Scientist: The target is a LuxR family transcriptional regulator from Actinomycetes: MSTPVLIVDDHRTFVDLMKMGIDAQDDLHCAGVAHSLREATRIAAAVPYEAAIVDLSLPDGTGAEVVAVLREAAPDARLVVLTAHPRSDVARRASAAGAHAVLPKNGRLADVLKAVRARGVAPVAPSAGETLTPREREVLSLLADGQDAQAIATLLGLSLHTVRDHVKGLLAGLGAKTQLEAVVLAARAGIVLLEPR

The starting design is an 85-residue minibinder: SELARLRREREREMRKILKQIIKNMKREKRERLAELRAAGDEEGIRAYLDDWNAMFTFVLRNQDTIFNHLVDDGTRQDARRAAAQ

Structure prediction before any mutation:
Amino acid sequence: MSTPVLIVDDHRTFVDLMKMGIDAQDDLHCAGVAHSLREATRIAAAVPYEAAIVDLSLPDGTGAEVVAVLREAAPDARLVVLTAHPRSDVARRASAAGAHAVLPKNGRLADVLKAVRARGVAPVAPSAGETLTPREREVLSLLADGQDAQAIATLLGLSLHTVRDHVKGLLAGLGAKTQLEAVVLAARAGIVLLEPR
Amino acid sequence: SELARLRREREREMRKILKQIIKNMKREKRERLAELRAAGDEEGIRAYLDDWNAMFTFVLRNQDTIFNHLVDDGTRQDARRAAAQ
């Protein structure tokens, strides 16, 4: 018997990716999708679920409101919140509203799946480092352009030590062991971090 | 071998799907940013970019896991069906 999972997020393409990841698991399936608080309220009343993956930013409400609605409809469901800002006051309110776990949206799929599967176990704390900061994304872009740490320090008006700290942070955030690995990961995806926009 | 051929075909299919996902995400970014800029919503632009960058980092970080897991699962199921005959 496959565990029914709801996905609540207003970014339709990201929902499609998450649904693919869930449906690929032998023990899980996506039972429904909602892109708003109103849709989540409706589907929670109509569709049984044992877990949900919830975004904190919705067009008609907050993730804390979604968490409360889903918890009321399914008291025992594992409610997993994904957020770009896991240490924010909004994330803390989602936890207080009944979220089983609050994970970084830029994190590992394995951590999301573990939280979805964790029946009767303490919430999974974020295990990855922090979300890439704006400065870390900037440094990654310059590394991918072939700049070394000293050149990046000059371009950004930072000390070499500060740039090296940013490199350490972005490696942790990407789960990359080396600078080259981080650059390769960014390059393989046709990098938006490197695009003007 | 037959299994190696099937695996290569599924890998190509999965890479095509992933490329389409990334293409769609880039289009959605362009469209949403254009709307936010037209509205003069500077705080909305910043919040959207943070969220979009988190989503894109997720794709970068998990592409091998998503891709390899889906391919391996499908290849294993194909092999099970062949063995059951």

How does it sit?

Colleague: Its second helix lays M55 and F58 against the target's F14 and K105, while N62 hydrogen-bonds to the backbone at target G107 and L109. Its first helix rests along target T13 and M20. All structures and binding effects here are computed, and none is an experimental measurement.

Scientist: What does the binder's first round, M55->K/F58->R, do?

Colleague: Predicted affinity is far lower, so the start remains the current lead. Both swaps put positive charge where nonpolar side chains meet target F14 and K105, probably a poor match. The variant cannot be placed reliably, so its contacts are unknown.

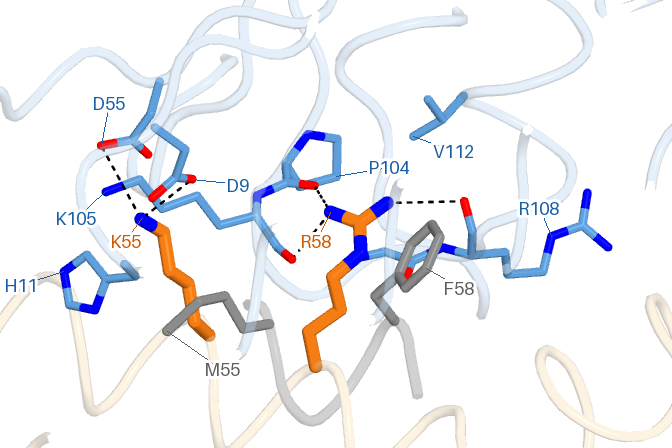
F58->R and M55->K near target H11, K105 and V112, with old side chains gray, new ones orange and target residues blue. Throughout, dashed lines are the polar contacts of just the one model drawn; the text follows the consensus of the predictions, so the two can differ.

Scientist: And N24->Y/R61->H?

Colleague: It scores far below the start. Position 24 only grazes target T13 either way, while histidine loses R61's hydrogen bond to the backbone of target N106. That loss may matter, though the swaps aren't separated.

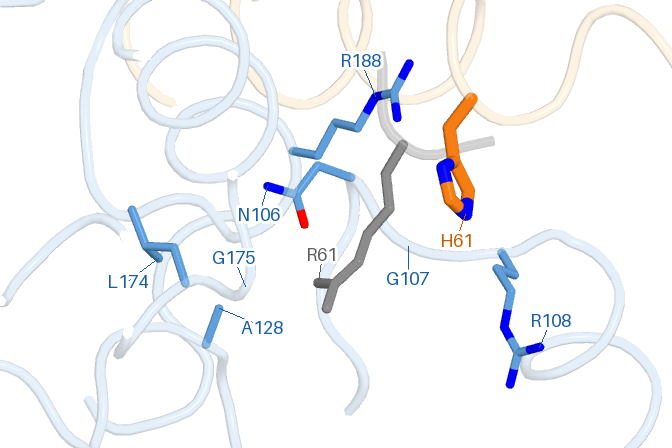
R61->H near target N106, G107 and R108.

Scientist: What about I21->A/N24->D, in the first helix?

Colleague: Computed binding goes up, making this the current lead. Position 21 trades target T13 for L17, and D24 settles against T13. The binder shifts, bringing its Y48 and W52 onto target H11. Perhaps the smaller alanine allows that reseating.

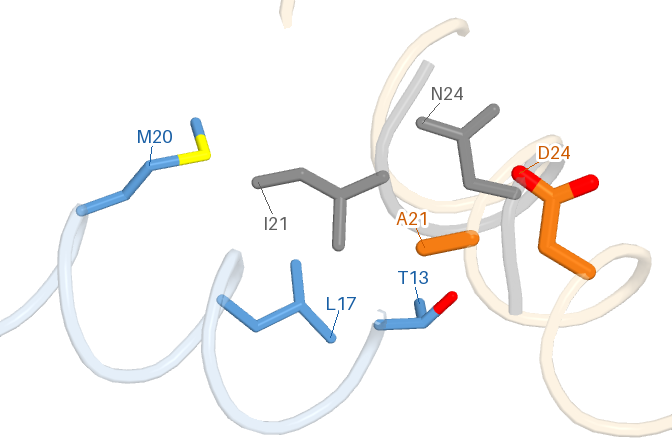
I21->A and N24->D with target T13, L17 and M20.

Scientist: On top of that, M25->I/D73->Y?

Colleague: The predicted effect is strongly positive, and both swaps join the current lead. I25 keeps methionine's contact with target T13. Y73 still lies against target A24 but removes a negative charge beside target D26, plausibly easing repulsion. Binder F58 also reaches target V112, and binder R76 hydrogen-bonds to A24's backbone. Neither swap can take sole credit.

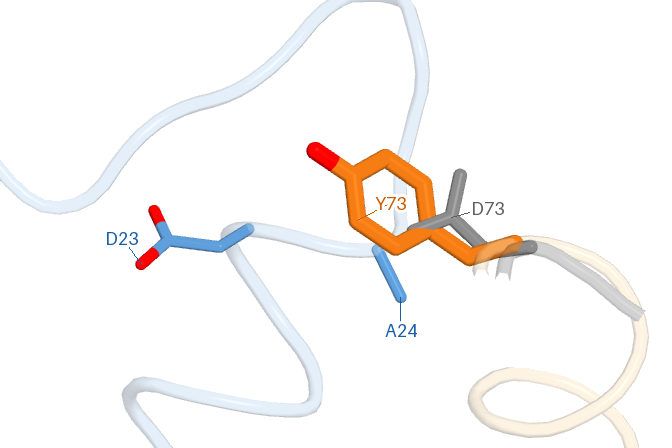
D73->Y beside target D23 and A24.

Scientist: How does D50->Y/N62->V fare?

Colleague: Far below the current lead. Tyrosine rests on target A84 and H85 without aspartate's hydrogen bond to H85. Valine has no amide to bond with the backbone of target G107 and L109. Nonpolar contact seems a poor substitute for these bonds.

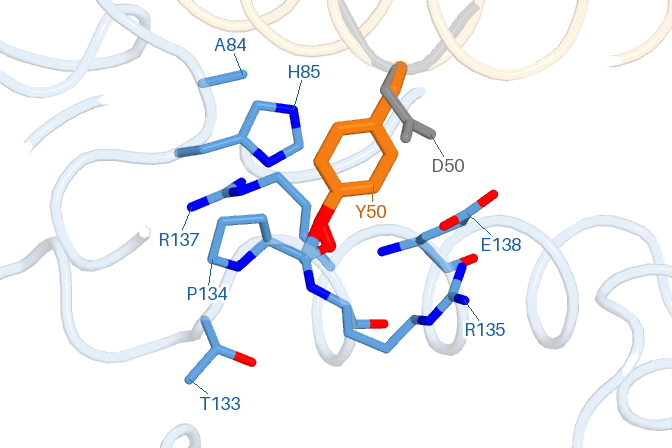
D50->Y near target A84 and H85.

Scientist: And D50->E/H69->A?

Colleague: Predicted affinity is about the same, so neither is kept. Glutamate preserves the hydrogen bond to target H85. Alanine gives up the one to target Q25, suggesting that it contributes little.

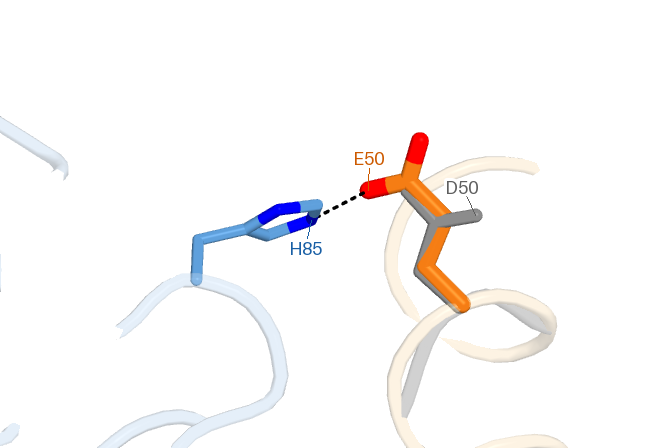
D50->E beside target H85.

Scientist: What happens with F58->R/Y73->E?

Colleague: Computed binding goes down sharply. Arginine finds backbone hydrogen bonds around target K105 but loses phenylalanine's contacts with target M18, L109 and V112. E73 leaves target A24, and binder R76 loses its salt bridge to target D26. Lost hydrophobic packing and the restored acid could both contribute.

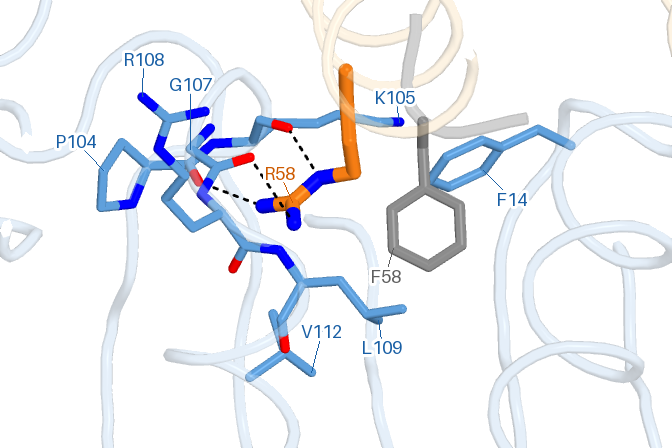
F58->R among target F14, K105, L109 and V112.

Scientist: What of R32->H/M55->I?

Colleague: That variant is much less likely to bind, by the model. The shorter, mostly neutral histidine loses R32's salt bridge to target D10. Isoleucine touches target H11, F14 and K105 as methionine does, though its branched shape may fit differently.

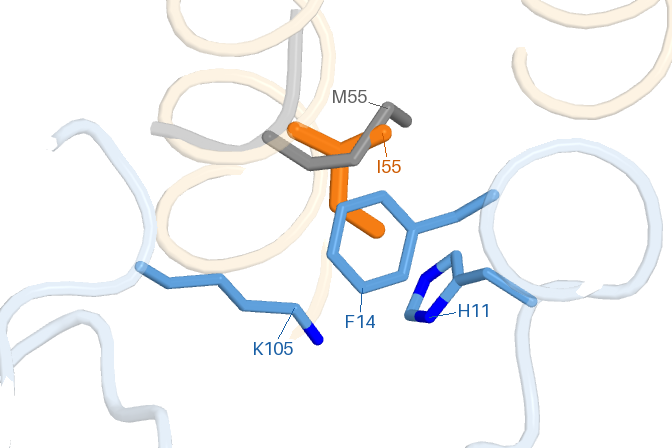
M55->I with target H11, F14 and K105.

Scientist: And W52->F/H69->D?

Colleague: It scores about level with the current lead, which stays. Phenylalanine still offers target H11 an aromatic ring, and aspartate still hydrogen-bonds to target Q25.

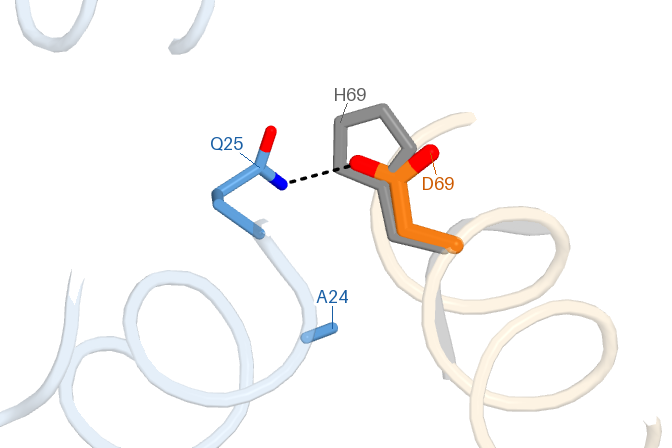
H69->D near target A24 and Q25.

Scientist: Suppose the round is D50->E/W52->F?

Colleague: The predicted effect is roughly neutral, and neither swap is adopted. Both conserve their chemistry, keeping the bond to target H85 and the packing against target H11. Added contacts with target G169 and A172 bring no evident benefit.

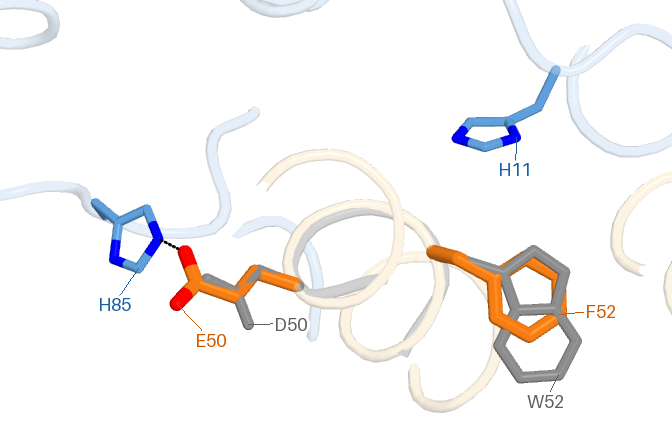
D50->E and W52->F with target H85 and H11.

Scientist: How about D51->S/H69->M?

Colleague: Computed binding holds about steady, so the current lead stands. Serine replaces the salt bridge to target K105 with a hydrogen bond and keeps the bond to target H11. It also removes a negative charge near target D9 and D55, so the effects may cancel. M69 trades target Q25 for L109.

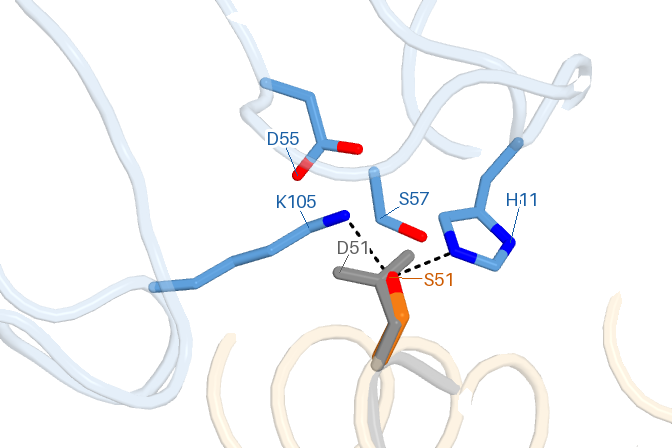
D51->S among target H11, D55, S57 and K105.

Scientist: And D51->R/I66->V?

Colleague: Predicted affinity is lower. Arginine pairs with target D10 but abandons H11 and K105, which aspartate and serine both engage. Position 66 only brushes target L109 before and after, so R51 is the likelier cause.

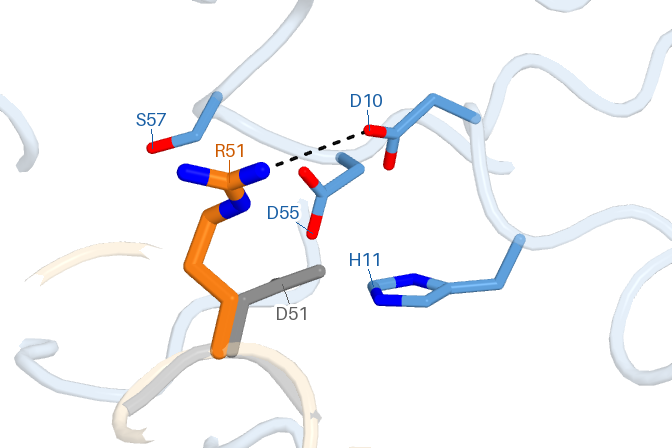
D51->R near target D10, H11, D55 and S57.

Scientist: What does A54->N/F58->Y do?

Colleague: It scores far below the current lead. The contacts don't explain why, since both residues keep their partners and add target N106. Extra bulk or a buried hydroxyl might be costly here.

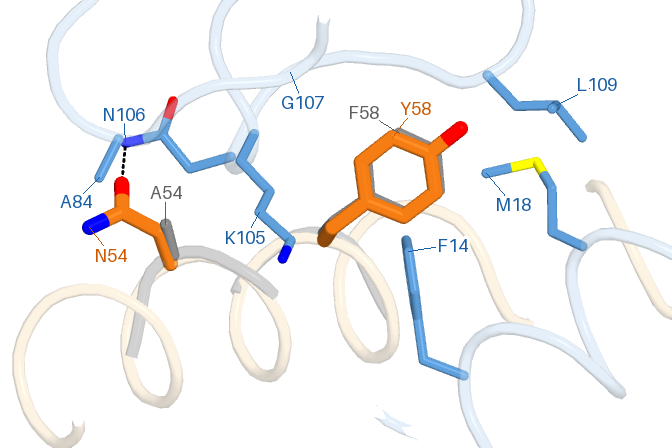
F58->Y and A54->N with target F14, M18, A84 and N106.

Scientist: And W52->R/N62->H?

Colleague: The predicted effect is strongly negative, with no trustworthy placement of the binder. Arginine removes the aromatic ring beside target H11, and histidine may not reproduce asparagine's bonds to the target backbone, but that is inference from the old contacts.

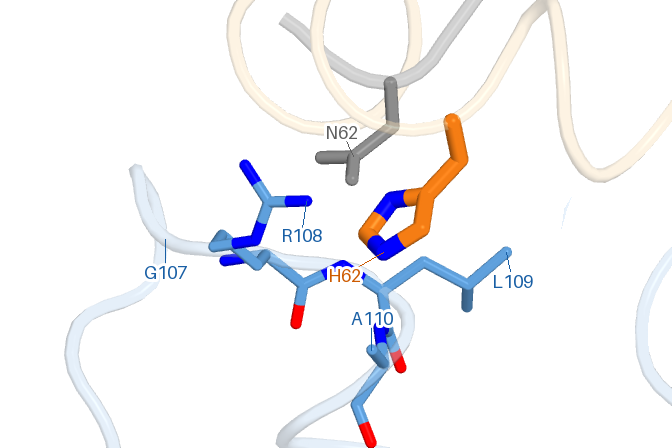
N62->H near target G107, R108 and L109.

Scientist: What about D50->I/V59->R?

Colleague: Computed binding goes down. Isoleucine touches target H85 but cannot hydrogen-bond to it. Arginine loses valine's contact with target F14 and reaches the backbone of T13. The binder shifts, perhaps to accommodate that long side chain, and its A21 and D24 come off target L17 and T13.

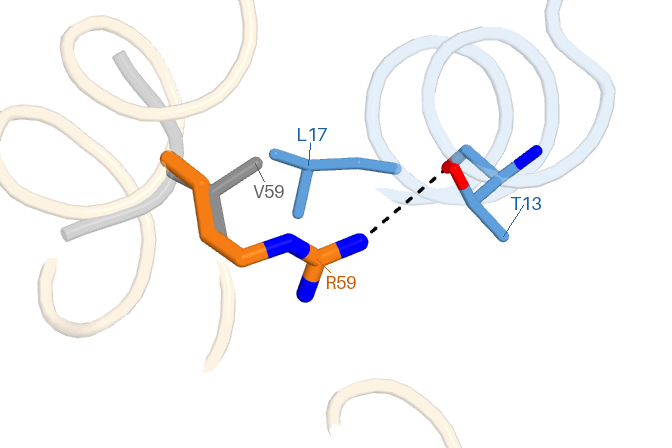
V59->R beside target T13 and L17.

Scientist: Which design comes out best overall?

Colleague: The one carrying I21->A/N24->D/M25->I/D73->Y, with far higher predicted affinity than the start and a confidently modelled interface: SELARLRREREREMRKILKQAIKDIKREKRERLAELRAAGDEEGIRAYLDDWNAMFTFVLRNQDTIFNHLVDYGTRQDARRAAAQ

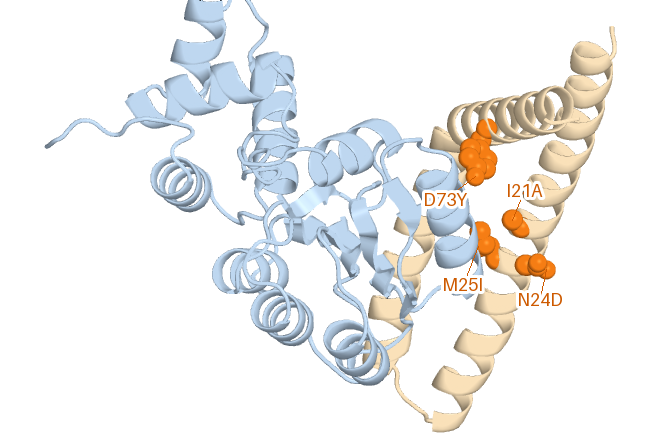
The final complex, with the target pale blue, the binder pale orange and side chains that differ from the start as orange spheres.

Scientist: So what does this target want from a binder?

Colleague: The predictions favor a hydrophobic centre of M55, F58 and V59 around target F14, with small A54 alongside. Around it they favor polar partners: N62 for the backbone of target G107 and L109, R61 for that of N106, R32 for D10, and an acid at 50 for H85. Small A21 with D24, and I25 with uncharged Y73, are favored as pairs.

There appears to be latitude at binder position 69, while 51 accepts aspartate or serine and 52 tryptophan or phenylalanine. The predictions argue against positive charge in the centre, larger polar residues at 54 and 58, and giving up the backbone hydrogen bonds. Because the swaps come in pairs, each position's own share remains an inference.